A tryptophan, following a phenylalanine and a proline in one loop, is the most distinctive residue of this site on a glyoxalase from a Chloroflexota bacterium. The binder is a 121-residue nanobody, numbered sequentially along its chain rather than by an antibody scheme. All structures and binding effects here are computed predictions, and nothing is measured.

Target sequence: MITKLTHVTLMVQDQEEAANWFMENLGLIKVSDSPMGENARWVTLGIQNQPGLEIILQHYTWGPGDATEAGRAARIGKEQGFIFQVDDCHKMTAEMKTKGVKFVMEPSDFPWGIQAMFLDLYGNCHSLSQPPSQA

Starting nanobody: QVQLVETGGGSVQAGDSLTLSCAASERLEGLWYMGWYRQVPGKEREPVAALRSSSDRPNYADSVEGRFTISRDNAKNTMYLRMSSLKPEDTAVYYCAALLDIGRYTFKWYWGQGTQVTVSS

In silico complex, binder last:
Amino acid sequence: MITKLTHVTLMVQDQEEAANWFMENLGLIKVSDSPMGENARWVTLGIQNQPGLEIILQHYTWGPGDATEAGRAARIGKEQGFIFQVDDCHKMTAEMKTKGVKFVMEPSDFPWGIQAMFLDLYGNCHSLSQPPSQA
Amino acid sequence: QVQLVETGGGSVQAGDSLTLSCAASERLEGLWYMGWYRQVPGKEREPVAALRSSSDRPNYADSVEGRFTISRDNAKNTMYLRMSSLKPEDTAVYYCAALLDIGRYTFKWYWGQGTQVTVSS
């Protein structure tokens, strides 16, 4: 029986730059940053109140995804993004915009709540999702 | 340019049914979301019913669940909202809307002009 999803992956050009971008703009936290052999590092981000789920910032020079560095590098900016739940989608969007984050869909009302979409530093599209309030 | 045109609005009595149509001027390339919204004067536009491109299952606002049915006819580029058991509270201008990804995450909303639905008690 699968019990938990613990890790998801994002292919990155530079692990420090990507970590800083997500930490500064989304308020994510660094969970792991340790050596992984010569010139490789294990870098993961998390969400403060969601232990047990980590985003691996995978450098294109190692790991799975394609047989070649060139193939892995070609995925940068071409990946499916994540959906981040937020308590106030309009407020979070406004804050992220003051930091220079590009939004490709402004906070909008849907039957499932309020949703916005933004681009990360590589052009991957992620979502903010505010579920409906309980009446 | 994509244009959406609503038809089928009108005045009816409580308990009656109406079907709204939303005809698109062309095939909706890159369709991510299509749905119905309604607006009472002085209030914000609210979602009523929707179809996502990734799902065959409609979504409905709680206030219309079980009474309204959304469907589409892809051959005619037309979306429908069948409204049954209408209540005076359903009185509003109804808009159809489409959200298209016109390339590389360039999302664009298209809105119809609206059609009035009036339900008398």

At the start, the target's Phe110, Pro111 and Trp112 meet the binder's CDR1, CDR2 and framework. CDR3 reaches a neighboring hydrophobic patch that includes target Val104, Met105 and Met117. Each variant is compared with the current lead, initially the starting design.

## Trp109 to Tyr

Binder Trp109, in CDR3, rests against target Ser108 and Phe110. With Tyr there, the variant is far inferior by the score. The prediction cannot place the binder reliably, so there are no new contacts to interpret. The broad indole probably provides coverage that a smaller, single ring cannot, and Trp stays.

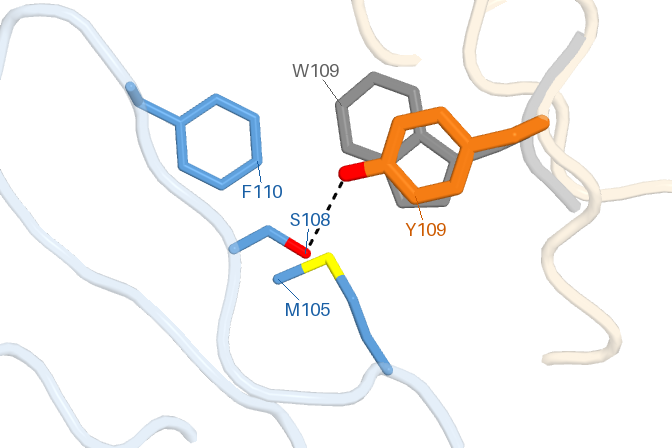
Trp109 to Tyr near target Met105, Ser108 and Phe110, with the old side chain in gray, the new one in orange and target residues in blue. These views use one predicted model apiece and draw its polar contacts as dashes; the text counts only contacts that most of the models share.

## Asp56 to Pro and Gly103 to Glu

Neither Asp56 in CDR2 nor Gly103 in CDR3 has a consistent contact with the target. By the score, the double change is superior, and it becomes the current lead. The new residues have no consistent contacts either, so the interface offers no explanation. Both changes restrict backbone freedom and could help shape their loops, but neither can be credited separately.

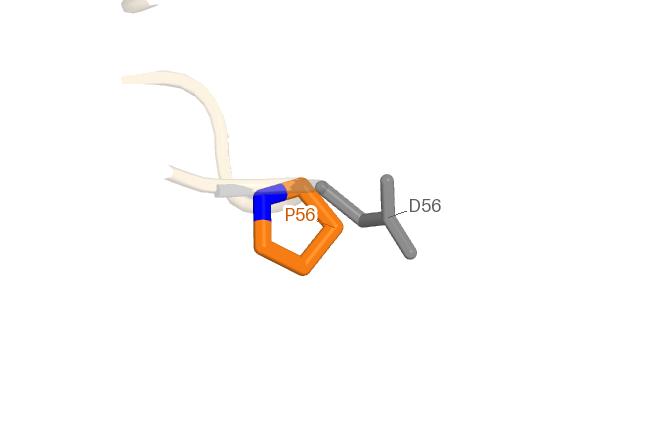
Asp56 to Pro, with no target residue close enough to draw.

## Ser55 to Phe

At this stage, Ser55 in CDR2 makes no regular contact with the target. The Phe variant comes out about level by the score, and the lead keeps Ser. The ring finds no lasting partner, which probably explains why the extra hydrophobic surface adds nothing.

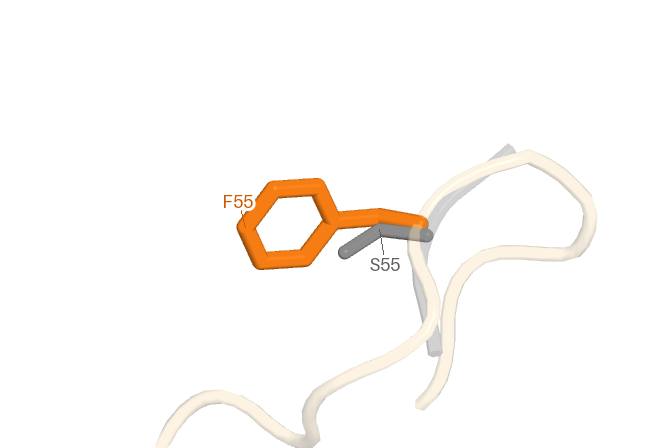
Ser55 to Phe, with no target residue within drawing range.

## Arg57 to Gly

Arg57, also in CDR2, has no persistent partner on the target. Removing its side chain gives a variant that is superior by the score, and Gly57 is carried forward.

Gly57 only grazes target Trp112, but the surrounding contacts shift. Binder Ser53 now meets Trp112, and binder Trp32 gains target Met105 and Gln115. Meanwhile, binder Arg52 leaves Trp112, and binder Tyr33 and Asn59 lose their packing against Pro111. Glycine's small size and backbone freedom probably let CDR2 settle differently around the target's tryptophan.

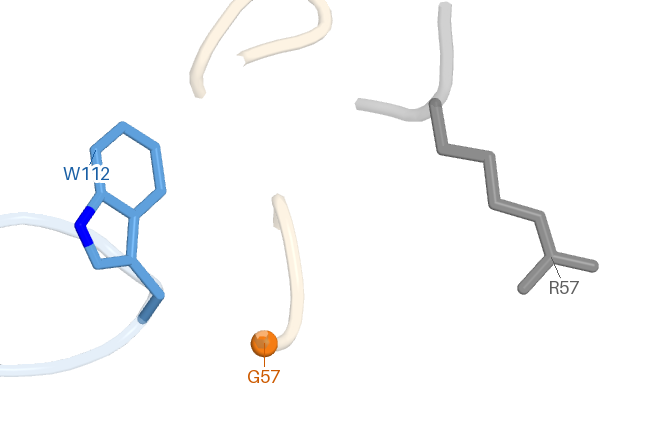
Arg57 to Gly beside target Trp112, with the old binder superimposed on the new pose.

## Leu99 to Ile

Leu99 in CDR3 lies against target Met105. The Ile variant proves superior by the score and takes over as the current lead.

Ile99 keeps Met105 and adds target Phe110. Binder Phe107 also gains Met105, while binder Trp32 loses Trp112. Leu and Ile are the same size, so the likely difference is shape: branching closer to the backbone seems to suit the space between Met105 and Phe110.

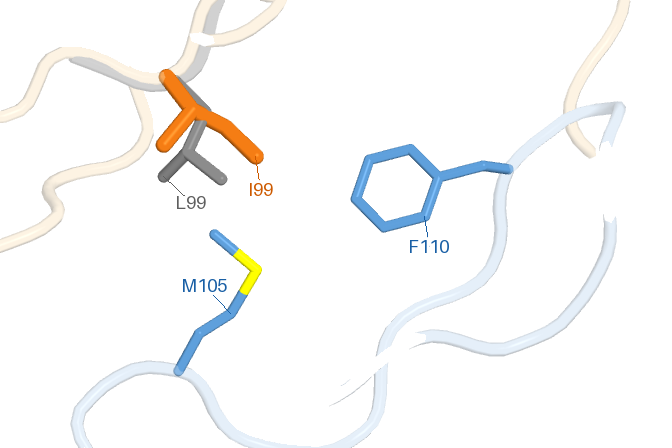
Leu99 to Ile with target Met105 and Phe110.

## Ala50 to Met and Pro56 to Met

Both positions are in CDR2. In the current lead, Ala50 sits against target Pro111 and Trp112, and Pro56 now touches target Ile83. Together, the two methionines make the design far inferior by the score, and neither is kept.

Met50 adds target Phe110 to its contacts, while Met56 loses Ile83. Binder Trp32 loses Phe110 and Gln115, and binder Ser55 loses Trp112, as Arg52 and Asn59 return to the target loop. Crowding at position 50, loss of proline's rigidity, or both could be responsible.

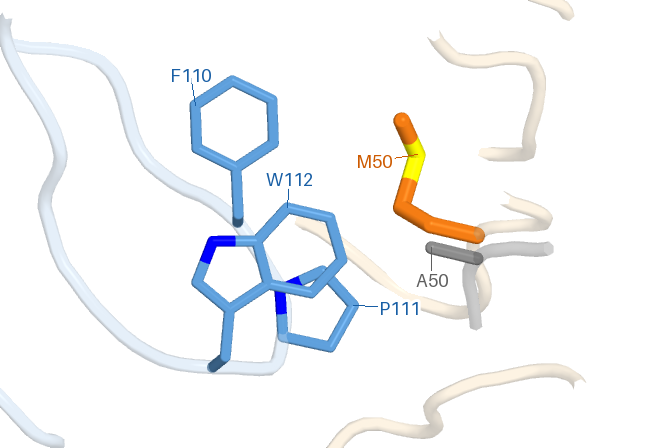
Ala50 to Met with target Phe110, Pro111 and Trp112.

## Tyr105 to Gly

Binder Tyr105 in CDR3 covers target Val104, Leu119 and Cys125. The score rates the Gly variant far inferior, so Tyr remains.

Gly105 barely reaches Val104. Binder Ile99 and Phe107 both lose target Met105, and even Pro56 in CDR2 loses Ile83. The ring probably both buries this hydrophobic patch and steadies the binder's position, and a flexible glycine can do neither.

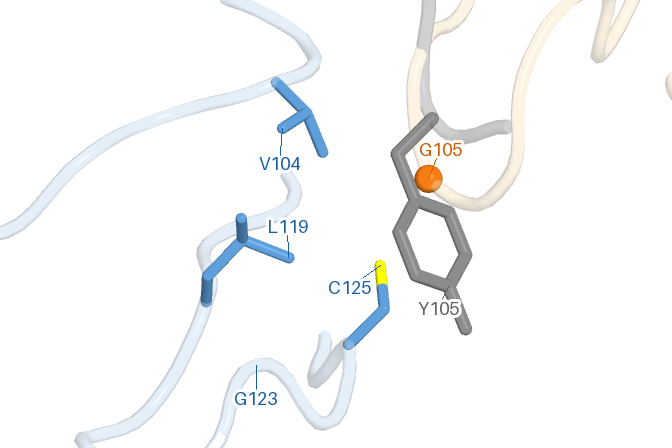
Tyr105 to Gly with target Val104, Leu119, Gly123 and Cys125.

## Arg104 to Trp

Arg104 in CDR3 hydrogen-bonds to the backbone of target Gly77, while sitting near the like charge of target Lys78. Swapping in Trp is inferior by the score, and the lead is unchanged.

The new ring has no consistent target contact. Although the change removes a possible repulsion, it also removes the hydrogen bond, which appears to be worth more.

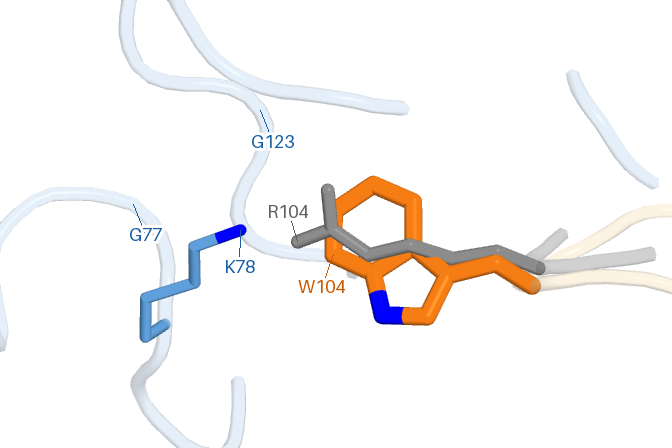
Arg104 to Trp with target Gly77, Lys78 and Gly123.

## Ser55 to Gly

In the current lead, Ser55 touches target Trp112 and hydrogen-bonds to target Gln115. By the score, Gly is inferior here, and Ser stays.

Gly55 holds neither contact. Binder Pro56 loses Ile83, and binder Pro58 loses both its packing against Trp112 and its backbone-to-backbone hydrogen bond with that residue. Arg52 and Asn59 move onto the target loop instead. Serine seems to support the newer CDR2 arrangement. The neutral Phe result is compatible with this, since it comes from a lead in which Ser55 had no partner.

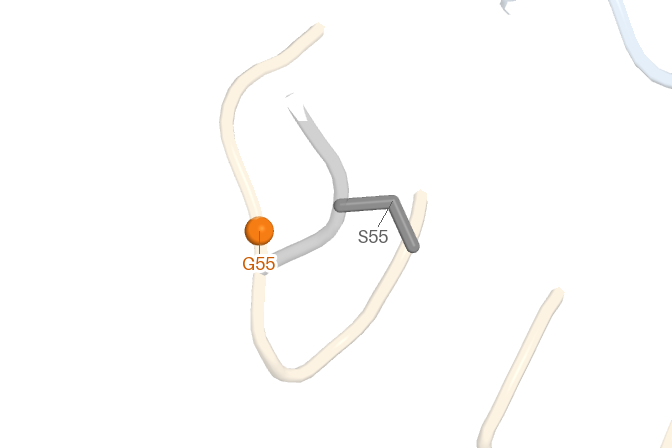
Ser55 to Gly, with the old binder overlaid on the new pose and no target residue near enough to show.

## Leu100 to Arg

Leu100 in CDR3 has no regular contact with the target. The Arg variant is inferior by the score and is dropped.

Arg100 finds no partner either, but binder Trp32 loses target Gln115 and binder Ile99 loses target Met105. The effect looks indirect: leucine may help support the neighboring residues that do touch the target.

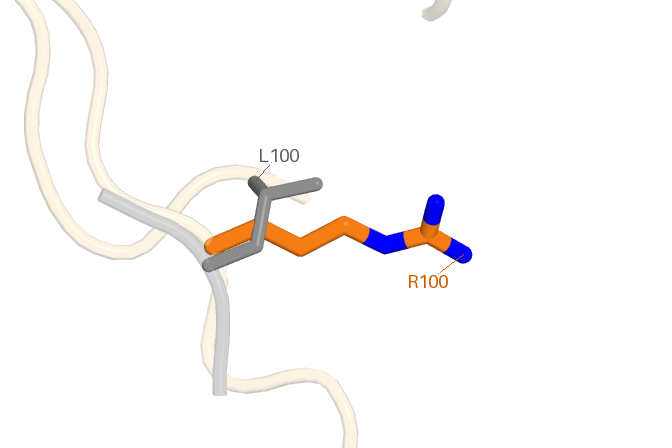
Leu100 to Arg, with no target residue close enough to appear.

## Asn59 to Tyr

Asn59 in CDR2 only brushes target Pro111. With Tyr in its place, the design is inferior by the score, so the lead retains Asn.

Tyr59 does lie against Pro111 and Trp112, and binder Arg52 regains Trp112. However, binder Ala50 and Ser55 lose Trp112, and the hydrogen bond from Ser55 to target Gln115 disappears. The ring apparently gains its contacts at the expense of a more favorable CDR2 fit.

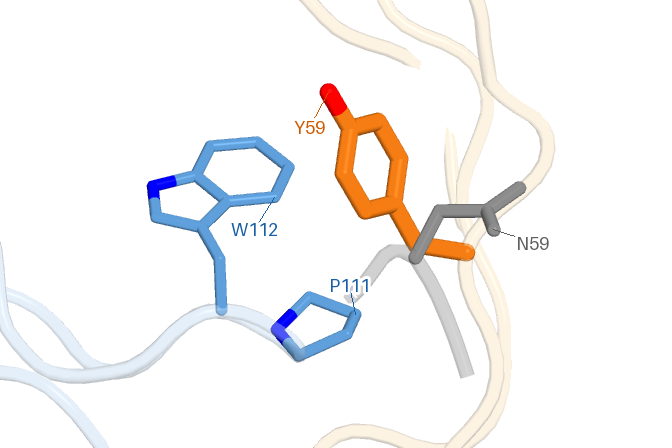
Asn59 to Tyr with target Pro111 and Trp112.

## Ile99 to Met

Ile99 in CDR3 bridges target Met105 and Phe110. Met turns out inferior by the score, leaving Ile in the lead.

Met99 touches only Met105, as Leu did. All three side chains are hydrophobic, but only Ile also reaches Phe110, which supports the idea that shape decides this position.

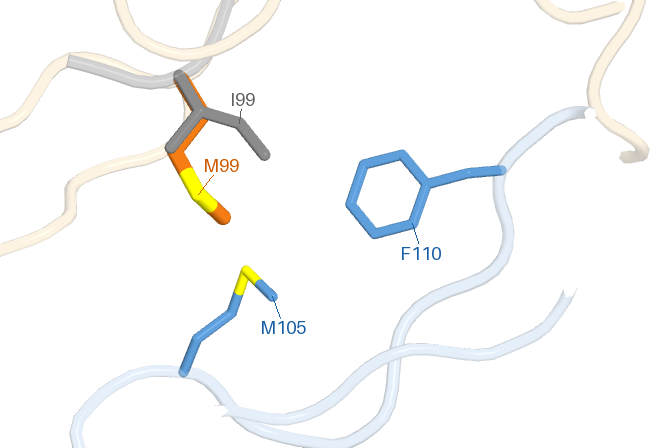
Ile99 to Met with target Met105 and Phe110.

## Gly57 to Arg

Gly57 in CDR2 makes glancing contact with target Trp112, and this change restores the starting residue. The result is inferior by the score, and Gly is retained.

Arg57 again has no lasting partner. Binder Arg52 and Asn59 return to the target loop, Ala50 and Ser55 lose Trp112, and the hydrogen bond to Gln115 is gone. This reversal strengthens the inference that glycine works by allowing a different CDR2 arrangement.

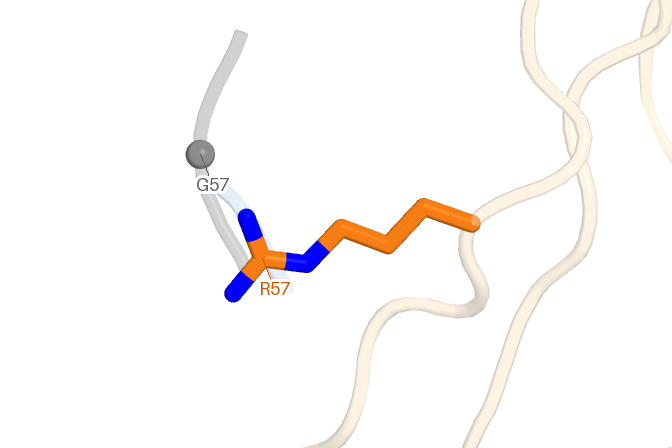
Gly57 to Arg, with the old binder aligned to the new pose and no target residue near enough to draw.

## Trp32 to Asn and Arg104 to His

Trp32 in CDR1 spans target Met105, Phe110, Gln115 and Met117, while Arg104 in CDR3 hydrogen-bonds to the backbone of target Gly77. By the score, the pair of changes is inferior, and neither goes forward.

Asn32 only just reaches Met105, and His104 has no consistent contact. Losing broad aromatic coverage and losing the hydrogen bond are both plausible costs, but this variant cannot separate them.

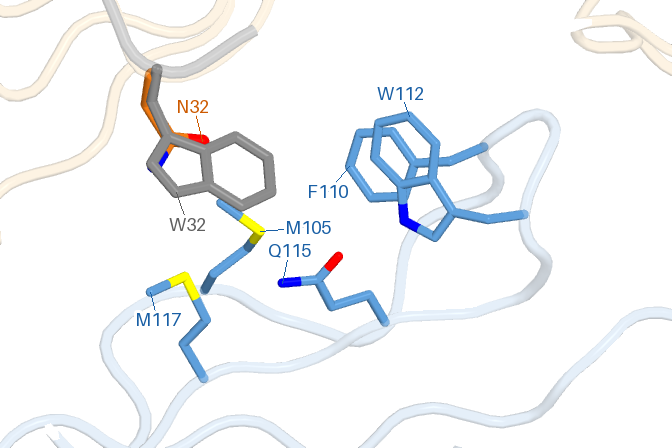
Trp32 to Asn with target Met105, Phe110, Trp112, Gln115 and Met117.

## Phe107 to Tyr

Phe107 in CDR3 nestles against target Val104, Met105 and Met117. Adding a hydroxyl makes the variant inferior by the score, and Phe stays.

Tyr107 touches the same residues, so the contacts alone do not explain the result. One possibility is the cost of placing a polar group among nonpolar side chains without a hydrogen-bond partner.

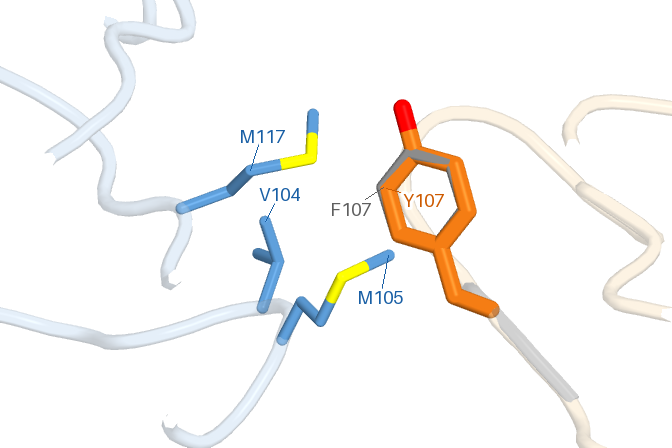
Phe107 to Tyr with target Val104, Met105 and Met117.

## What this target wants

The best design overall carries Asp56 to Pro, Arg57 to Gly, Leu99 to Ile and Gly103 to Glu. It is far superior to the start by the score, and its interface is predicted with confidence.

Final nanobody: QVQLVETGGGSVQAGDSLTLSCAASERLEGLWYMGWYRQVPGKEREPVAALRSSSPGPNYADSVEGRFTISRDNAKNTMYLRMSSLKPEDTAVYYCAAILDIERYTFKWYWGQGTQVTVSS

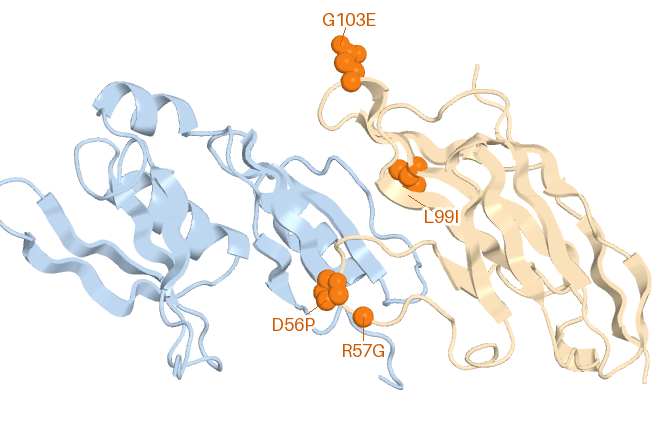
The whole final complex, with the target in pale blue, the binder in pale orange and side chains that differ from the start as orange spheres.

The predictions favor well-fitted hydrophobic side chains across the target's Val104, Met105, Phe110 and Met117. On the binder, that means Trp109, Tyr105, a plain Phe ring at 107 and branched Ile at 99. Trp32 also covers much of this surface, although it is never changed alone.

Around target Trp112, the predictions favor a compact CDR2, with Gly57, Ser55 bonding to target Gln115, and Pro58 pairing with the target backbone. Binder Arg104 adds a hydrogen bond to target Gly77. Binder Tyr33, Tyr37 and Pro47 line the target loop from Asp109 to Trp112, but their importance is untested.

The changes to avoid are shrinking Tyr105 or Trp109, adding a hydroxyl at 107, putting Arg at 57 or 100, replacing Ser55 with Gly or Arg104 with Trp, and installing Tyr59 or the Met50 and Met56 pair. Extra contacts at one position are not predicted to help when they displace the fit around it.